Interviewer: The starting design is an 87-residue minibinder against GMP synthase (glutamine-hydrolyzing).

The target sequence is: MGKRLLYLGNGRKFQSIAKLDDRFEAWGLKVDRYWAYDSQFPETLKGYDGIFLSGSPHGAYEDVPFILREHDLIREAAELEIPMLGICFGSQILASALCGRNQVFRRTSCEIAYKDLPLTEAARTDKLCRDLVDSAYMFVWHNDEVKAAHPDMTILAYSDDCPNHIWRYKDKDIWGIQGHPEVTKAQAIMWFEENRERMTLDGADIDDLKAQAHEAAEAKTMLTRFAELVQNA

The binder starts as: MEKALELAKRIKEKFSDKHVEVKVAFKPDGKIVGIKIMINDIDKDEPYRGVDLYVIMNDEDEYFLYGSDEDSPLWKEAKKIGEEVLA

This is the structural model for those sequences.
Amino acid sequence: MGKRLLYLGNGRKFQSIAKLDDRFEAWGLKVDRYWAYDSQFPETLKGYDGIFLSGSPHGAYEDVPFILREHDLIREAAELEIPMLGICFGSQILASALCGRNQVFRRTSCEIAYKDLPLTEAARTDKLCRDLVDSAYMFVWHNDEVKAAHPDMTILAYSDDCPNHIWRYKDKDIWGIQGHPEVTKAQAIMWFEENRERMTLDGADIDDLKAQAHEAAEAKTMLTRFAELVQNA
Amino acid sequence: MEKALELAKRIKEKFSDKHVEVKVAFKPDGKIVGIKIMINDIDKDEPYRGVDLYVIMNDEDEYFLYGSDEDSPLWKEAKKIGEEVLA
């Protein structure tokens, strides 16, 4: 029997370009989908071997009902030692719930680009990052940021513009990734065209983004390592 | 540009206690792609918090309003102003 992954969708249902929930299933996990964006949460965390938290157009510091409820879920999951991975907003709400509501702040400018994210020394022994070499290449797009300085955070990757791109909470199997490791080259190109105006307003040159797009092997490696971790729980 | 300036003026007047930035983007032919309005709380004891309002124009000069937090009272107030200016 496959291990159970709780998938918390923090964006609108049917708007995910990456369909990472389907990819987790293809990698052998039994995925239970809840759309936190629509205030759908499981009655219990009992029986889940891992949790994934998706991106959102919201800020993790907002006092909206699903965000507040998700803070409670995250704290309960951490006490139960359930592995967690959050991307974009998911990284931010993990930091907010576990390290304090003031860990997430609004940037003065959007970080939007394909970037090589240099890995820190700590990444050399990290369960998700240890098979990577020097950097993780991925598309990044965020208006909010997680503070890097906290005693319970180990920084695993950064950019020249954002000191906390990949982090781990304490000695637990809980990670945040600020970028978008879930998008393939083809999905990214579609995403750039579908959001050309908004991304341009956020500071992107779409033609440059399309030219830079390629399969992000390091990003896929981190995602498959998390799936393997959950499968072997 | 006139609508962008009017929108910025009305947003700043409504949210006089906040940091407001307005970005306008243009196509090569000079038509407006859209307007991004950032409305941020100034909070010296906490990190900045806030919302984005995007006003996107299609090729038929129709406006579409999007936000980073559509349930926020701040966003709803900003959206109302955007609808009034763009009417």

How does it sit?

Designer: Its strands lie against a target helix, with binder K23, A25, V33, K36, Y54 and I56 covering target E197, R198, L201 and D202. Binder N40, Y48, V51 and D52 engage R106 on a target strand, while binder residues 68 to 70 reach target loops at H58, E62 and R12. All structures here are predictions, and each effect is computed from the modelled interface, not measured.

Interviewer: What does Y48R do?

Designer: It is predicted to be beneficial and becomes the template, the design we build on. This loop position keeps its backbone hydrogen bond with target R106, and arginine adds another to that residue's backbone, which may explain the gain.

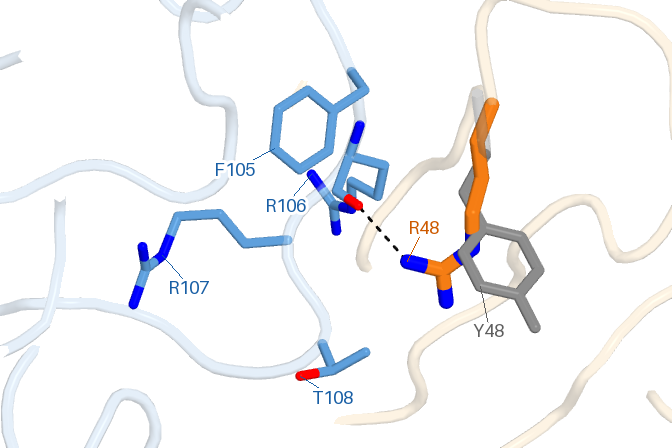
Y48R, with the old side chain gray, the new one orange, and target F105, R106, R107 and T108 blue. Here and below, any dashes link polar atoms that lie close in one sampled model; only those that persist from model to model count as bonds in the text.

Interviewer: And R49W/D52E?

Designer: That variant scores far below the template and has no reliable predicted placement. Binder R49 normally rests against target Y61, and D52 forms a salt bridge with target R106. Either tryptophan's bulk or glutamate's extra length could be responsible.

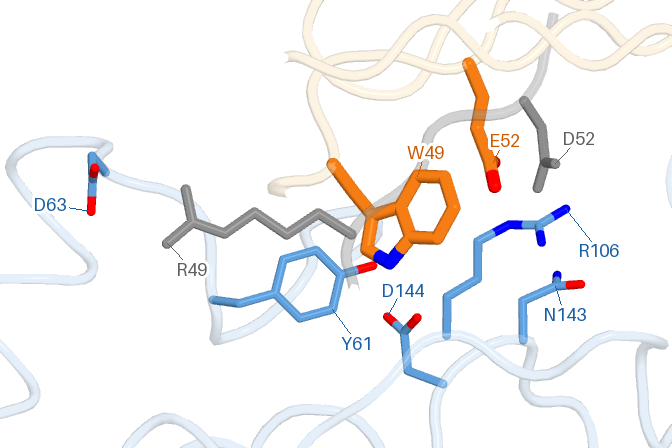
R49W/D52E beside target Y61, R106 and N143.

Interviewer: What about E46P/D59E?

Designer: It is predicted to be strongly deleterious, leaving the binding mode uncertain. Proline removes binder E46's salt bridge with target K147 and restricts the loop backbone. Binder D59 has no consistent target contact, but its mutation cannot be excluded as a cause.

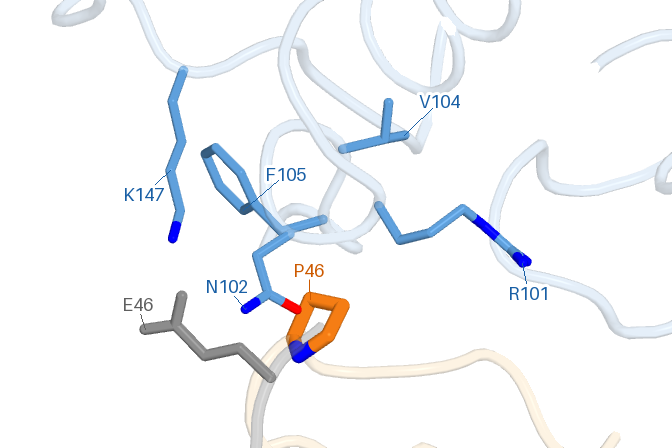
E46P near target N102, F105 and K147.

Interviewer: How does V33R fare?

Designer: It scores below the template. Valine and arginine both lie against target E197 from the binder's second strand, so the contacts don't explain the loss.

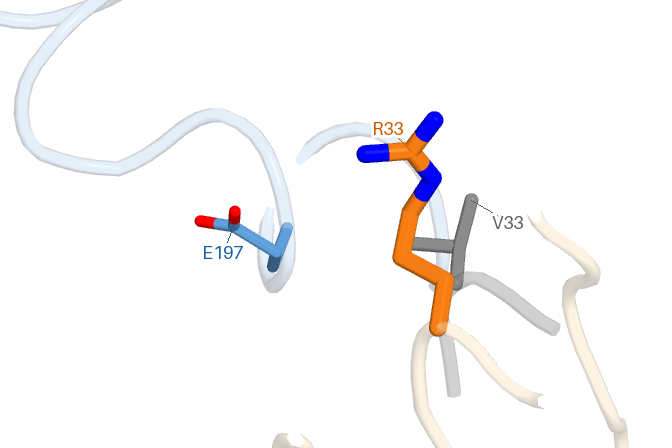
V33R beside target E197.

Interviewer: And Y54E/E70K?

Designer: The pair is predicted to weaken binding greatly. Binder Y54, on the third strand, nestles against target R198, L201 and D202 and hydrogen-bonds to D202. Glutamate instead pairs with R198 but puts negative charge near D202. Binder K70 trades a salt bridge with target R12 for contact with target Y37 and F66. Either change could hurt.

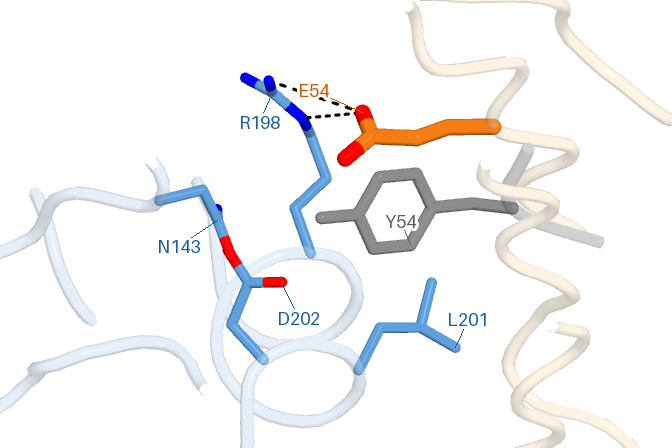
Y54E among target N143, R198, L201 and D202.

Interviewer: What happens with R48D/D69N?

Designer: It is predicted to be deleterious. Binder D48 loses the hydrogen bonds to target R106. Binder N69 removes a like-charge approach to target E62 and hydrogen-bonds to it and to target G59's backbone, but gives up target H58. The losses seem to outweigh the gains.

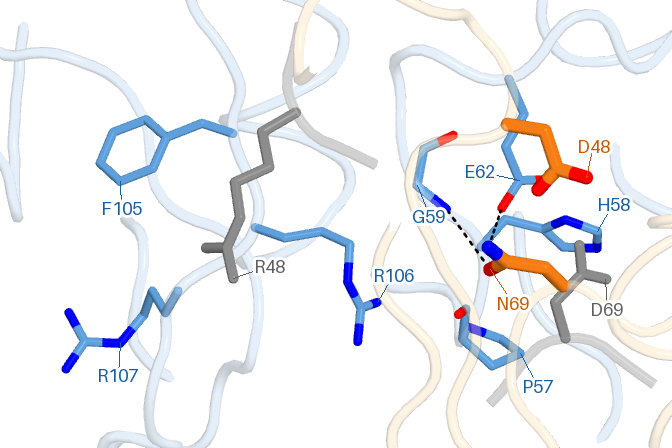
R48D/D69N with target H58, G59, E62 and R106.

Interviewer: And R49S/Y54E?

Designer: This variant scores far below the template, with no dependable docked arrangement. It replaces both the arginine lying on target Y61 and the aromatic ring against the target helix, so lost packing is a plausible cause.

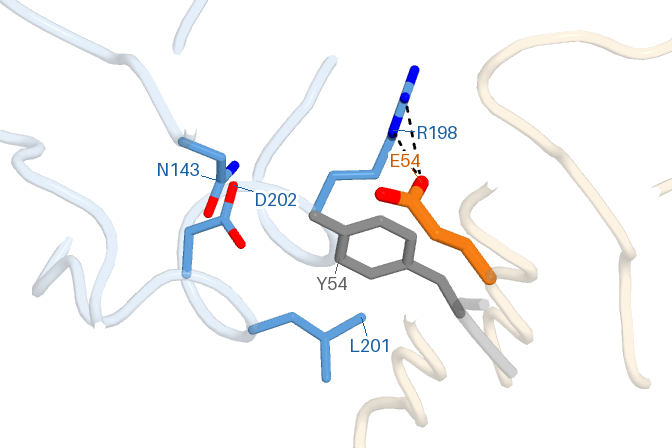
Y54E facing target R198, L201 and D202.

Interviewer: What about D52W alone?

Designer: It is predicted to be highly deleterious, and the binder's position becomes unclear. Tryptophan cannot replace aspartate's salt bridge with target R106, and its large ring may not fit at this strand position.

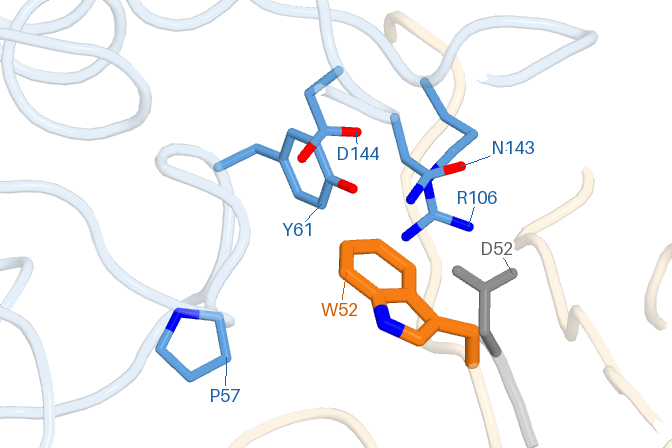
D52W near target Y61, R106 and N143.

Interviewer: How about G50M/D69N?

Designer: It scores far below the template and yields no trustworthy complex. Binder G50 hydrogen-bonds through its backbone to target Y61, and a side chain might obstruct that approach. D69N also alters the contact with target H58 and E62, so neither mutation is isolated.

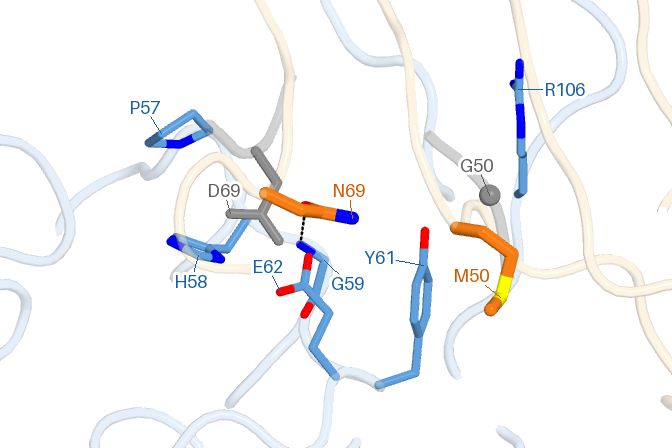
G50M/D69N with target H58, Y61 and E62.

Interviewer: And R48Y/Y54D?

Designer: Binding is predicted to weaken sharply, and the new contacts cannot be read reliably. The variant undoes the helpful arginine beside target R106 and replaces binder Y54's ring with a short acid, which target D202 may repel.

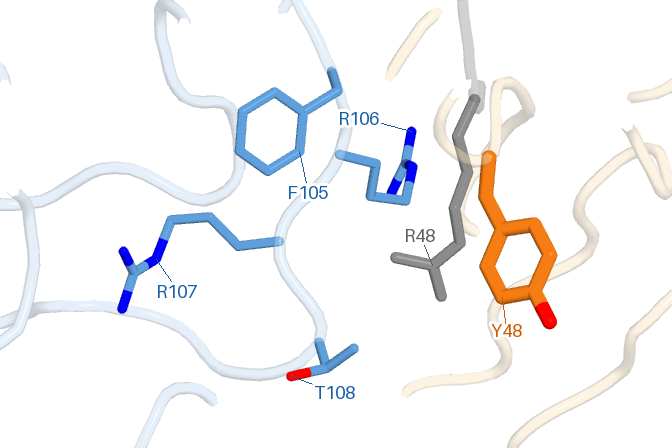
R48Y beside target F105, R106 and T108.

Interviewer: What does I35Q do?

Designer: It is predicted to be neutral, so the template keeps isoleucine. Either side chain on this strand only grazes target L201, which probably leaves little to gain or lose.

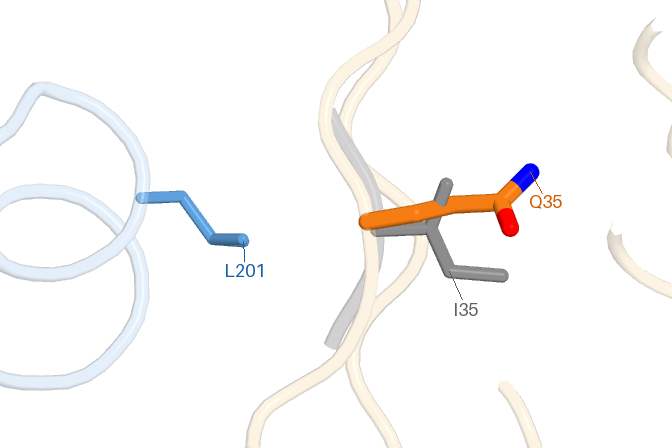
I35Q near target L201.

Interviewer: And Y54R?

Designer: It scores far below the template. Arginine still touches target L201 and forms a salt bridge with target D202, while binder V33, M38 and I56 gain packing. However, it loses contact with target R198 and brings positive charge near target R106, whose hydrogen bond with binder N40 disappears. A neutral aromatic ring seems better suited to these mixed charges.

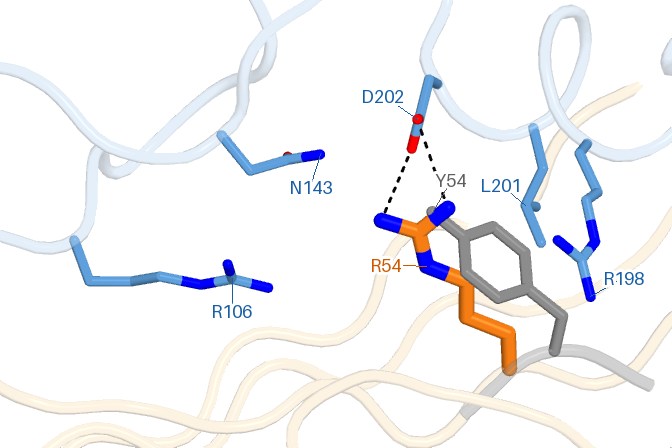
Y54R among target R106, R198, L201 and D202.

Interviewer: What about V33R/R48Y?

Designer: The combination is predicted to be severely deleterious, with no clear placement on the target. That fits the single mutations: arginine is already unfavorable beside target E197, and tyrosine reverses the gain beside target R106.

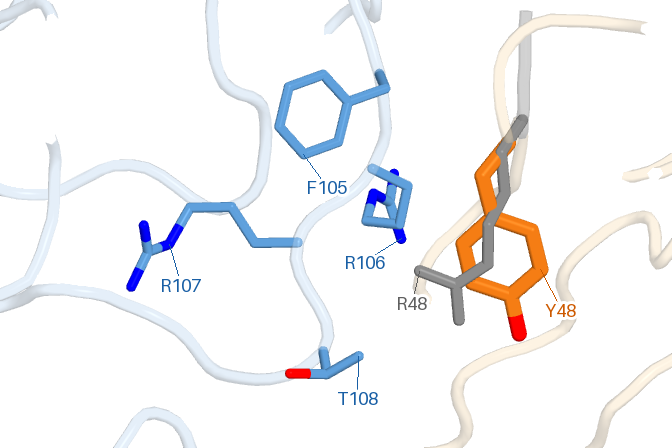
R48Y with target R106, R107 and T108.

Interviewer: How does V51D/S68N fare?

Designer: It is predicted to strengthen binding and becomes the template. Binder S68 only brushes target P57 and H58, whereas the longer asparagine rests on P57 and hydrogen-bonds to target R198. Binder position 51 has just a glancing contact with target R106 either way. Elsewhere, binder A25 and R48 gain packing against target T200 and T108 respectively, and binder R49 hydrogen-bonds to target Y61's backbone. The direct changes are clearest at position 68, but neither mutation can be credited alone.

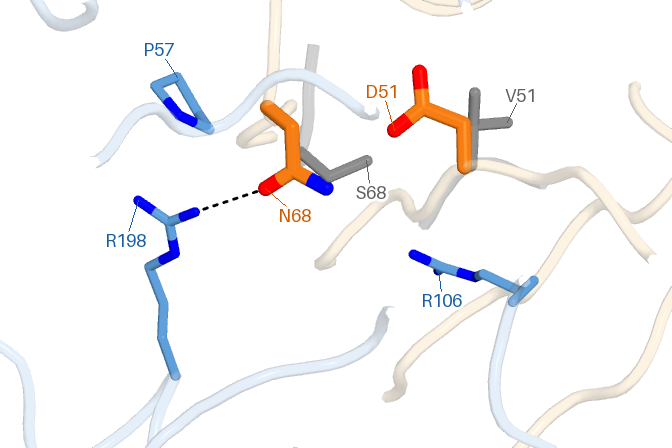
V51D/S68N with target P57, R106 and R198.

Interviewer: And R48K/N68Y?

Designer: This variant scores far below the new template, and its geometry is uncertain. Lysine keeps the charge but may not reproduce arginine's fit against target R106 and T108. Tyrosine may be too large for asparagine's place by target P57 and R198.

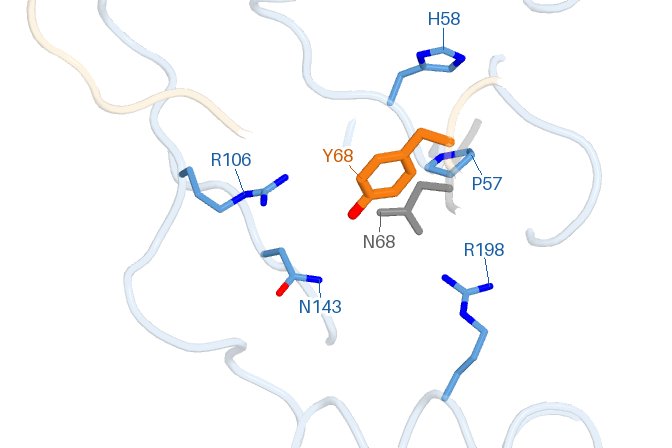
N68Y near target P57, H58 and R198.

Interviewer: What about K36H/D52Q?

Designer: It is predicted to weaken binding greatly, leaving no credible bound arrangement. Binder K36 hydrogen-bonds to target N143, lies against target L201 and pairs with target D202, while binder D52 pairs with target R106. Largely uncharged replacements would probably forfeit both salt bridges.

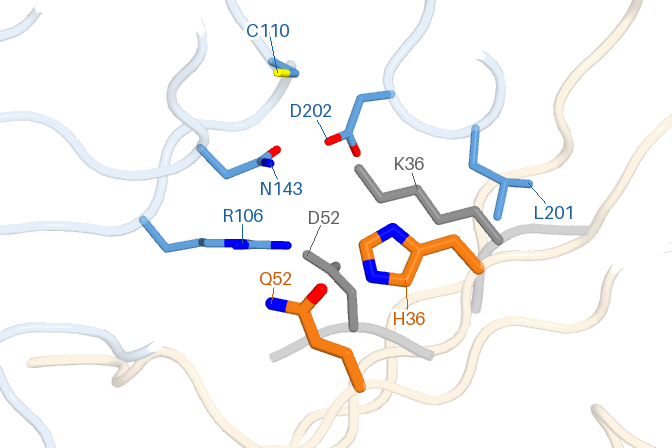
K36H/D52Q with target R106, N143, L201 and D202.

Interviewer: Which design comes out best overall?

Designer: Y48R/V51D/S68N, which scores far above the start and has a confidently predicted interface.

Its sequence is: MEKALELAKRIKEKFSDKHVEVKVAFKPDGKIVGIKIMINDIDKDEPRRGDDLYVIMNDEDEYFLYGNDEDSPLWKEAKKIGEEVLA

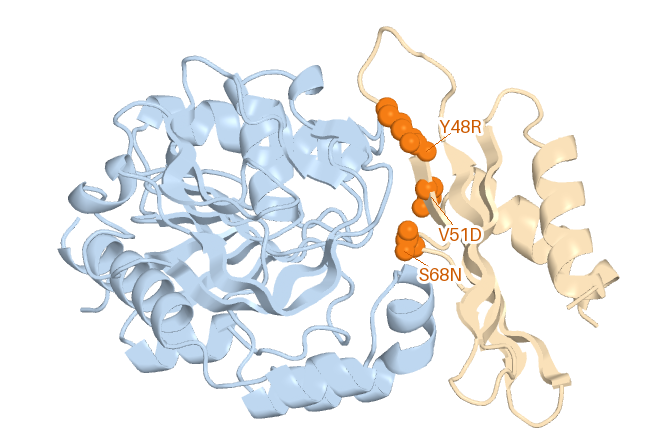
The final complex, with the target pale blue, the binder pale orange and the Y48R/V51D/S68N side chains as orange spheres.

Interviewer: So what does this target want from a binder?

Designer: Around target R106, the predictions favor arginine at binder position 48, for backbone pairing and packing, and a short acid at 52. Against the target helix, they favor tyrosine at binder position 54 and lysine at 36, both reaching target L201 and D202, flanked by nonpolar binder A25, V33 and I56. They also favor binder N68, bridging target P57 and R198, together with binder D51. The best design retains binder R49 and G50 at target Y61, and binder E70 opposite target R12.

The predictions argue against charge at binder position 54, tryptophan at 52 and arginine at 33. Bulk at 50 or 68 and proline at 46 also look risky, though that evidence comes only from paired mutations.